Side-chain changes in a minibinder against bacterial leucine–tRNA ligase

The target was bacterial leucine–tRNA ligase, represented by this sequence: MEKMSKSKLNGVTPDEIIEEYGADSLRLYEMFMGPFDKEKLWNTDAVSGCRRFLNRFYDMVTSEKLTDEEHPEALRLTYRLLEAVAKDIELMQFNTAIAKMMEFINAFIPLEAYPKRCLKWAVQALYPFAPHIGEELWEYLGEKESITYAPFPLIDRSCLEETSATYVVQINGKLRGRLVLPKDQSEEELMKIIQKQSEIAQYIKGEVVKTVFVPNKLLNIVVK

The starting minibinder was: GEEREFLERLEEFRRRREAGGEISREELREALKQYREVVKDMDPLERLEMLELFVDAAGEENMEKMEYPLDELRKRLKVLREAAEAQ

The predicted pose of the binder on its target:
Amino acid sequence: MEKMSKSKLNGVTPDEIIEEYGADSLRLYEMFMGPFDKEKLWNTDAVSGCRRFLNRFYDMVTSEKLTDEEHPEALRLTYRLLEAVAKDIELMQFNTAIAKMMEFINAFIPLEAYPKRCLKWAVQALYPFAPHIGEELWEYLGEKESITYAPFPLIDRSCLEETSATYVVQINGKLRGRLVLPKDQSEEELMKIIQKQSEIAQYIKGEVVKTVFVPNKLLNIVVK
Amino acid sequence: GEEREFLERLEEFRRRREAGGEISREELREALKQYREVVKDMDPLERLEMLELFVDAAGEENMEKMEYPLDELRKRLKVLREAAEAQ
Repeated sequence: MEKMSKSKLNGVTPDEIIEEYGADSLRLYEMFMGPFDKEKLWNTDAVSGCRRFLNRFYDMVTSEKLTDEEHPEALRLTYRLLEAVAKDIELMQFNTAIAKMMEFINAFIPLEAYPKRCLKWAVQALYPFAPHIGEELWEYLGEKESITYAPFPLIDRSCLEETSATYVVQINGKLRGRLVLPKDQSEEELMKIIQKQSEIAQYIKGEVVKTVFVPNKLLNIVVK
Repeated sequence: GEEREFLERLEEFRRRREAGGEISREELREALKQYREVVKDMDPLERLEMLELFVDAAGEENMEKMEYPLDELRKRLKVLREAAEAQ
């Protein structure tokens, strides 16, 4: 890809972009535009968008939610990111890779905890697009050597398996709620959870005479 | 078919560069389109090996002009080859 030059844009130069938004924002913008486009018009709004993305990424990694403990959903999201970005890089589809990193942040930030391993993988996915921030975050996460020496992770696809199920809760055959819980909950475990949730438990009026349990899918509670 | 045509284009790139010639941006763009079509259904190792052939034929200078992260390519190829040998 030809780098942008002083004579090709709205009077904005690469040096001016680097001073205002950093070298990583410029690199990310260039890779987002893609290779071999016709004459590119410099778009300050798009560069600002790249900077905002990098700031969000930085804030995610440096968050107080950092933990050494594992989190299955965080692991699944991060594995999917790394696999998808690696494929996009292999196909030289950089704009698509960047879009997927943006989607990842939207899904990851709301989680209650950020496992360090997941953050390191996310930084490895970002690194080709934003090497300076990547190196800074790598060091922040406790690594003593440059990220350039870190081996590309081998990730077992088994982490893509769904680890939760949506349990439909019925009382006398009527839908009264849905619970998103880990897979393989027992009937007894479900009943305990249901009884603690007033939104559903209020409908258990009387003696439970029968239950119909479909693993990972449904519990119907028949009351008199 | 498409793979053979792509490999023939790579050989033409190689011959031209060995003779001191240059590869135009338009020629690189067309080769990239061919590459994507050829490798879209390959597994990652096959795809990266084909990409390595592309890089060798086009030259690292042209891949760097396209902002391609060559170091990441080499890292990933190494890991995938090692995993394949362990099986």

All structures and binding outcomes described here came from computation, and none from experiment.

In the first round, the binder change Y68→R was predicted to be strongly deleterious. The tyrosine had rested against target I89, M92 and F94 and hydrogen-bonded to the I89 backbone. With arginine, no reliable pose emerged, possibly because a flexible, charged side chain suited this nonpolar patch poorly. The starting design remained the template.

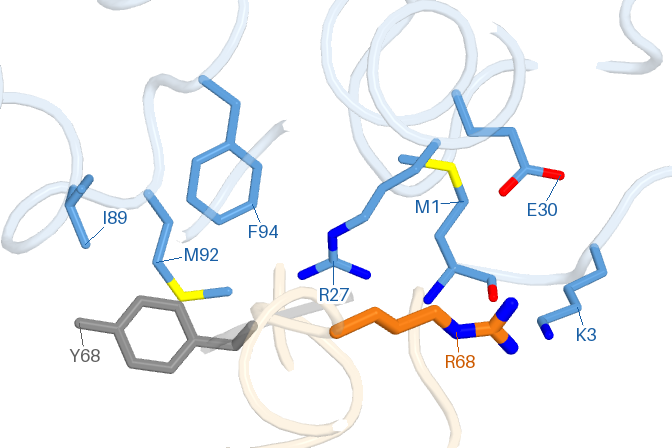
Y68→R overlaid on the earlier pose near target I89, M92 and F94, with the old side chain gray, the new one orange and target residues blue. These views use one predicted model apiece and draw its polar contacts as dashes; a bond that most other predictions lack is treated as absent in the text.

E72→F, in the same helix, was predicted to be strongly beneficial. The glutamate had lain against target P128, whereas the phenylalanine also reached A86, I89 and F152. The pose shifted, bringing binder L73 onto target I89 and E90. Replacing a charge with a ring probably allowed this hydrophobic surface to be buried, and the variant became the template.

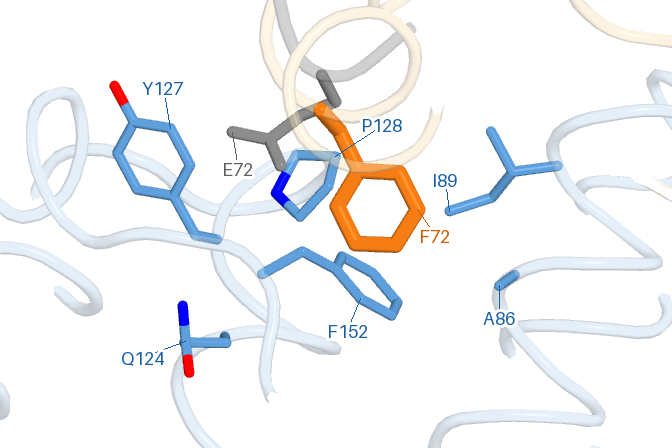
E72→F with target A86, I89, P128 and F152.

The prediction for R76→Y was strongly deleterious. The binder's arginine had formed salt bridges with target E83 and E90 while lying against A86 and F152. Tyrosine preserved the nonpolar contacts but neither bridge, which suggested that the positive charge mattered. The template kept R76.

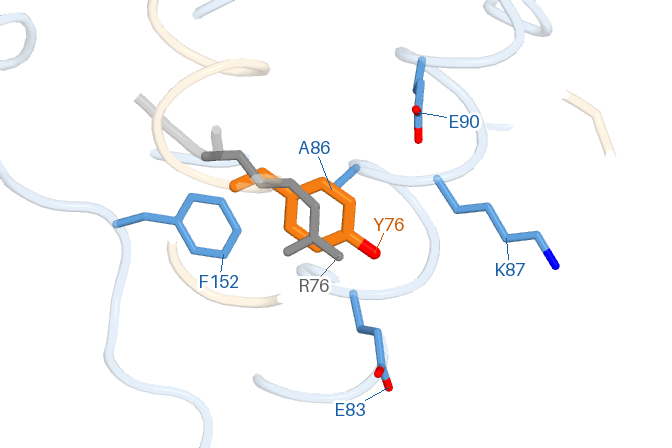
R76→Y with target E83, A86, E90 and F152.

F72→I was predicted to be deleterious and was not retained. In a shifted pose, isoleucine still met target I89 and P128 and added M31, but gave up A86 and F152. Hydrophobicity alone seemed insufficient, since the smaller, branched side chain did not span the same surface as the ring.

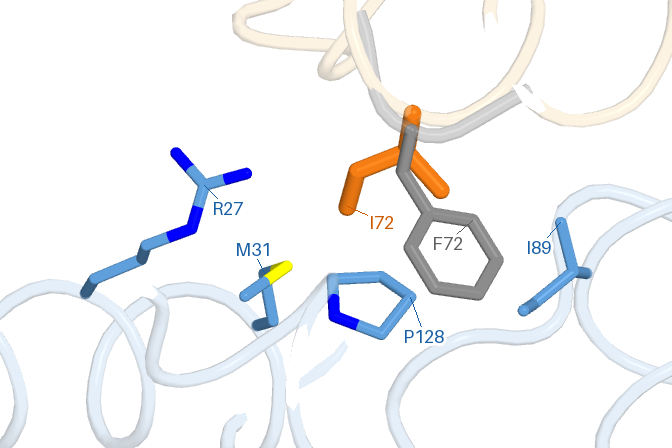
F72→I near target M31, I89 and P128, with the old binder overlaid on the new pose.

R76→T was set aside after a strongly deleterious prediction. No dependable pose was obtained, so its contacts could not be read. Threonine, like tyrosine, lacked the charge to pair with target E83 and E90, and it also lacked arginine's reach.

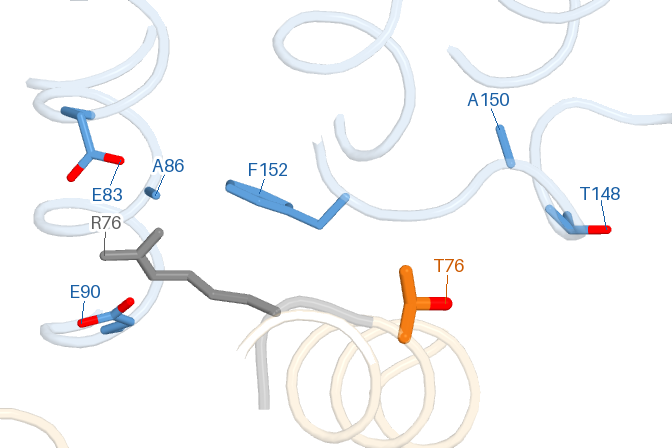
R76→T overlaid on the earlier pose near target E83, A86, E90 and F152.

The next change, E67→T, was predicted to be deleterious. The binder's glutamate had sat near the like charge of target E30, while threonine only grazed R27, M31 and F94. Removing an apparent repulsion might have been expected to help, and the contacts did not explain the loss. E67 stayed.

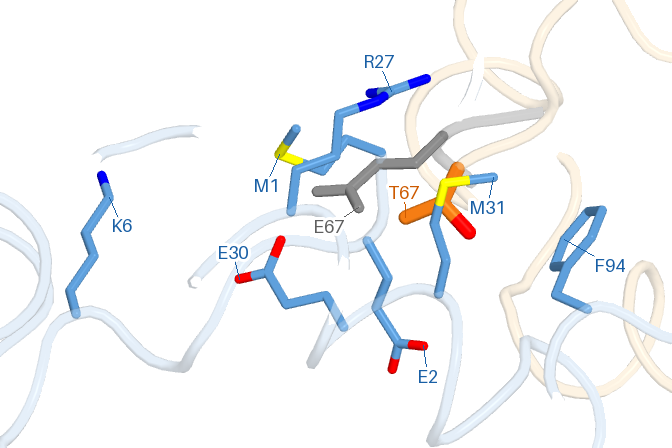
E67→T with target R27, E30, M31 and F94.

For L73→Q, the predicted effect was strongly deleterious. Glutamine kept the leucine's contacts with target I89 and E90 and added a hydrogen bond to the A86 backbone, but binder Y68 lost touch with target F94. The new bond may not have repaid the cost of burying a polar amide, and leucine was kept.

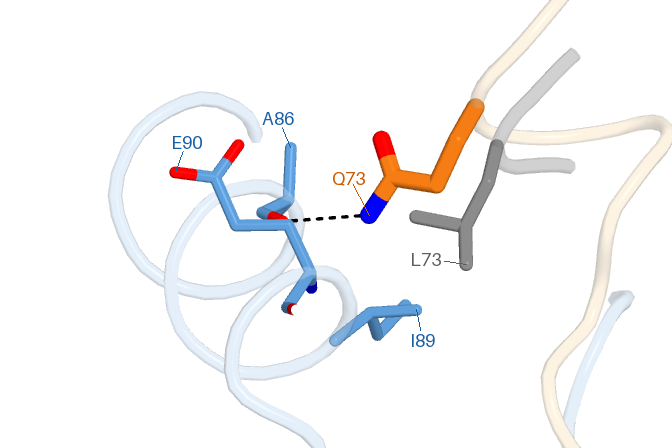
L73→Q with target A86, I89 and E90.

F72→R was predicted to be strongly deleterious, leaving the template unaltered. The ring had covered target A86, I89, P128 and F152, whereas the arginine variant could not be placed with confidence. Both charges tried here thus fared far worse than phenylalanine, consistent with a nonpolar site.

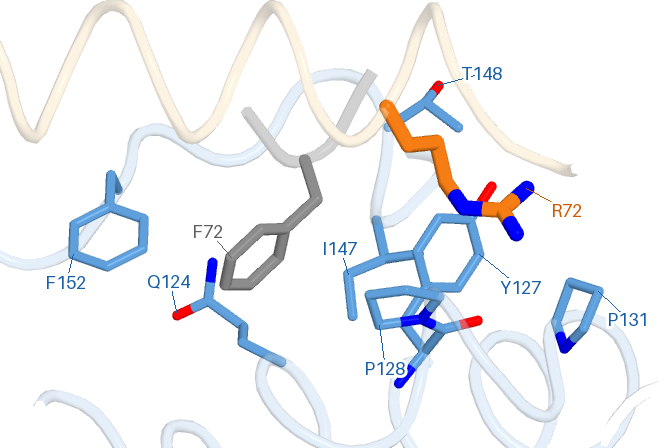
F72→R overlaid on the earlier pose near target Q124, Y127, P128 and F152.

In the binder's third helix, F54→W was predicted to be beneficial. Phenylalanine had made no consistent contact with the target, but the larger indole reached M92, plausibly helping to bury that loop methionine. Binder Y35 and R36 also regained hydrogen bonds to the backbone of target E90 and M92, respectively. The new template carried E72→F/F54→W.

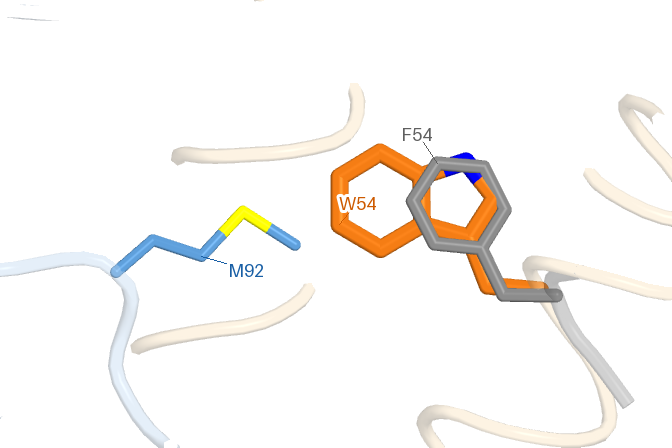
F54→W with target M92.

R29→V, in the second helix, was predicted to be neutral. Valine lay against target F36 as arginine had, suggesting that this contact needed nonpolar surface more than charge. The template kept its arginine.

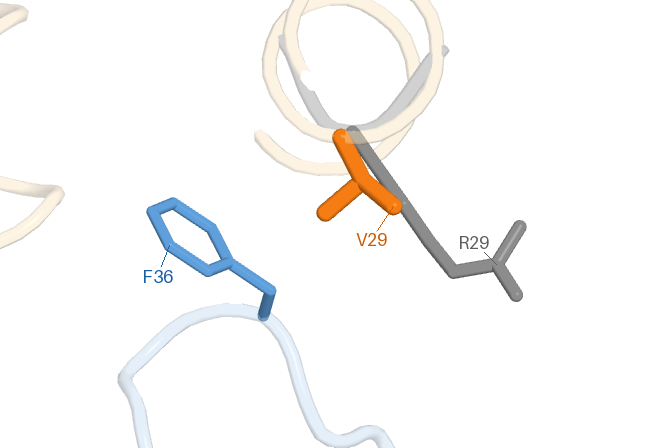
R29→V with target F36.

D71→M gave a deleterious prediction. The aspartate had only brushed target Y127, and methionine settled against T148, but binder Y68 lost its hydrogen bond to the backbone of target I89. The added contact may have been too peripheral to offset that loss, and the change was dropped.

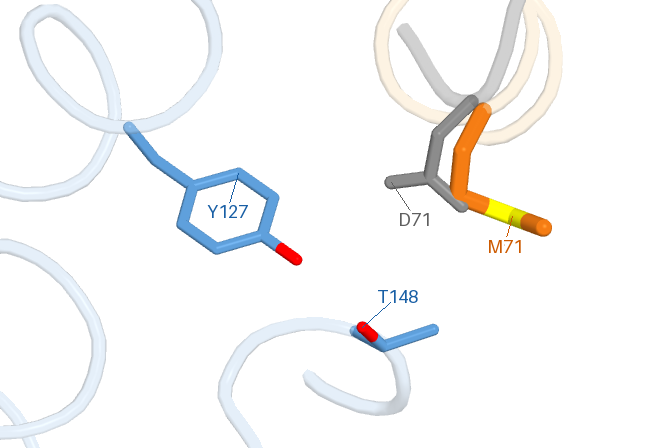
D71→M with target Y127 and T148.

V39→Y was predicted to be strongly deleterious and was likewise dropped. Valine had been at the fringe of target L91, and tyrosine found no lasting partner. Binder L32 lost its contact with target F36, and binder Y35 its hydrogen bond to the target E90 backbone, so the bulky ring may have displaced useful neighbors in the second helix.

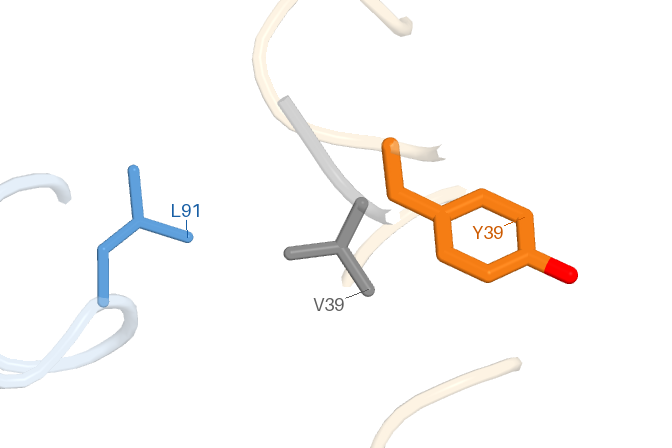
V39→Y with target L91.

The round that introduced Y68→N also returned a strongly deleterious prediction. Asparagine maintained none of the tyrosine's contacts with target I89, M92 and F94, and the pose moved, separating binder F72 from target A86. Together with the arginine result, this suggested that the position needed a broad aromatic face, and Y68 was retained.

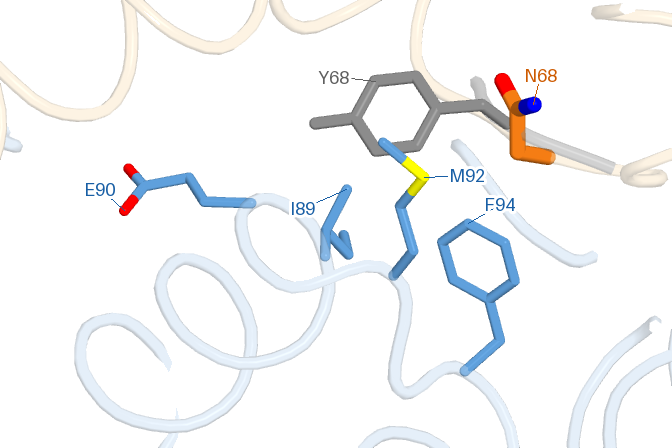
Y68→N with target I89, E90, M92 and F94.

Unlike the valine change, R29→H was predicted to be deleterious. Histidine still touched target F36, so the contacts gave no clear explanation. Its rigid, polar ring may have suited that surface less well than the aliphatic carbons of arginine or valine. R29 remained in the template.

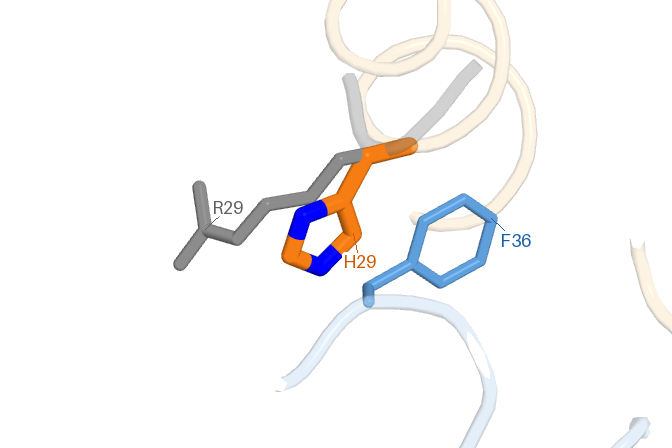
R29→H with target F36.

K65→F, in the fourth helix, was predicted to be beneficial. The lysine had made only glancing contact with target P35 and K38. Phenylalanine nestled against P35, F36, M92 and F94, and its backbone hydrogen-bonded to target R27. Binder W54 now also met target F36, and binder L51 met M92. The ring probably joined the two target loops in one hydrophobic cluster, and the change entered the template.

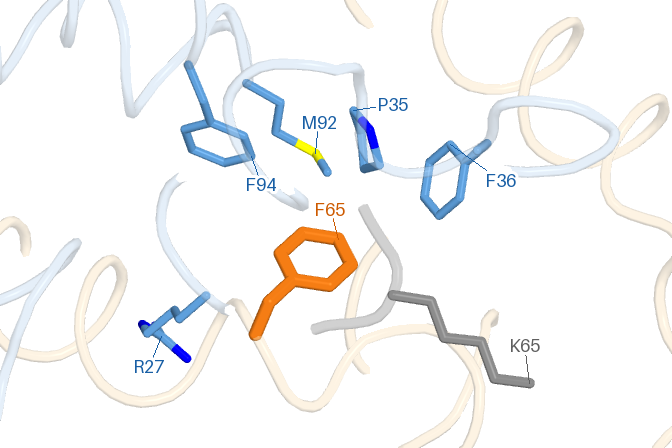
K65→F near target R27, P35, F36, M92 and F94, with the old binder overlaid on the new pose.

On this template, R29→I was predicted to be neutral and was not adopted. The arginine now touched target F36 and D37 and hydrogen-bonded to the F36 backbone, while isoleucine kept only the side-chain contact with F36. As with valine, aliphatic contact appeared to be enough.

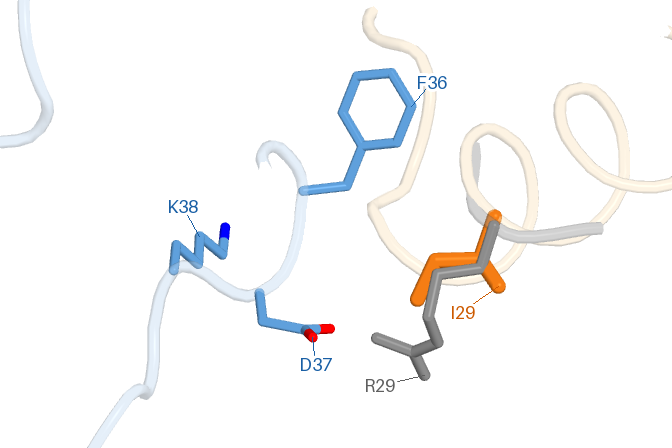
R29→I with target F36, D37 and K38.

The best design overall carried F54→W/K65→F/E72→F. It had a confidently modelled interface and was predicted to bind far better than the starting design.

Its sequence was: GEEREFLERLEEFRRRREAGGEISREELREALKQYREVVKDMDPLERLEMLELWVDAAGEENMEFMEYPLDFLRKRLKVLREAAEAQ

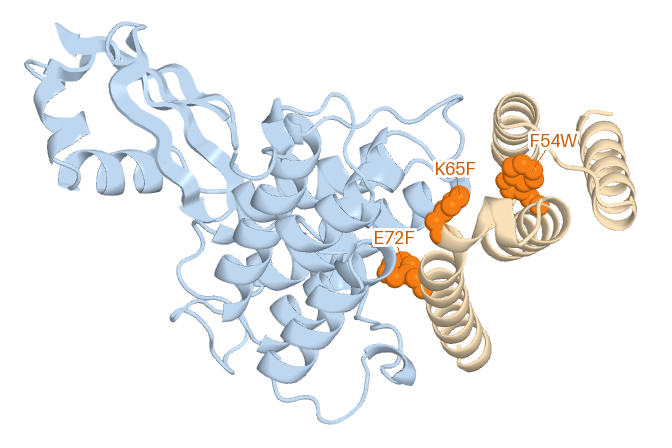
The whole final complex, with the target pale blue, the binder pale orange and the side chains that differ from the start as orange spheres.

Taken together, the predictions favored large aromatic side chains on two hydrophobic regions of the target. At the loops bearing P35, F36, M92 and F94, they favored tryptophan at binder position 54 and phenylalanine at 65, amid binder L28, L32, L51, M63 and M66. At the surface formed by target A86, I89, P128 and F152, they favored phenylalanine at binder position 72, with leucine beside it at 73. Tyrosine was preferred at binder position 68, although in the final model it had moved to target R27, Y127, P128 and P131.

Polar contacts complemented this packing. The predictions favored arginine at binder position 76, which paired with target E90, as did binder R47, while binder Y35 and R36 hydrogen-bonded to the target backbone from E90 to M92. Binder position 29 accepted arginine, valine or isoleucine against target F36, but histidine less well. The predictions disfavored arginine or asparagine at binder position 68, a charge or a smaller aliphatic residue at 72, a polar amide at 73 and loss of the arginine at 76. Nor did they reward every move toward bulk or lower charge: at the margins, V39, E67 and D71 of the binder each fared better than the replacement tried.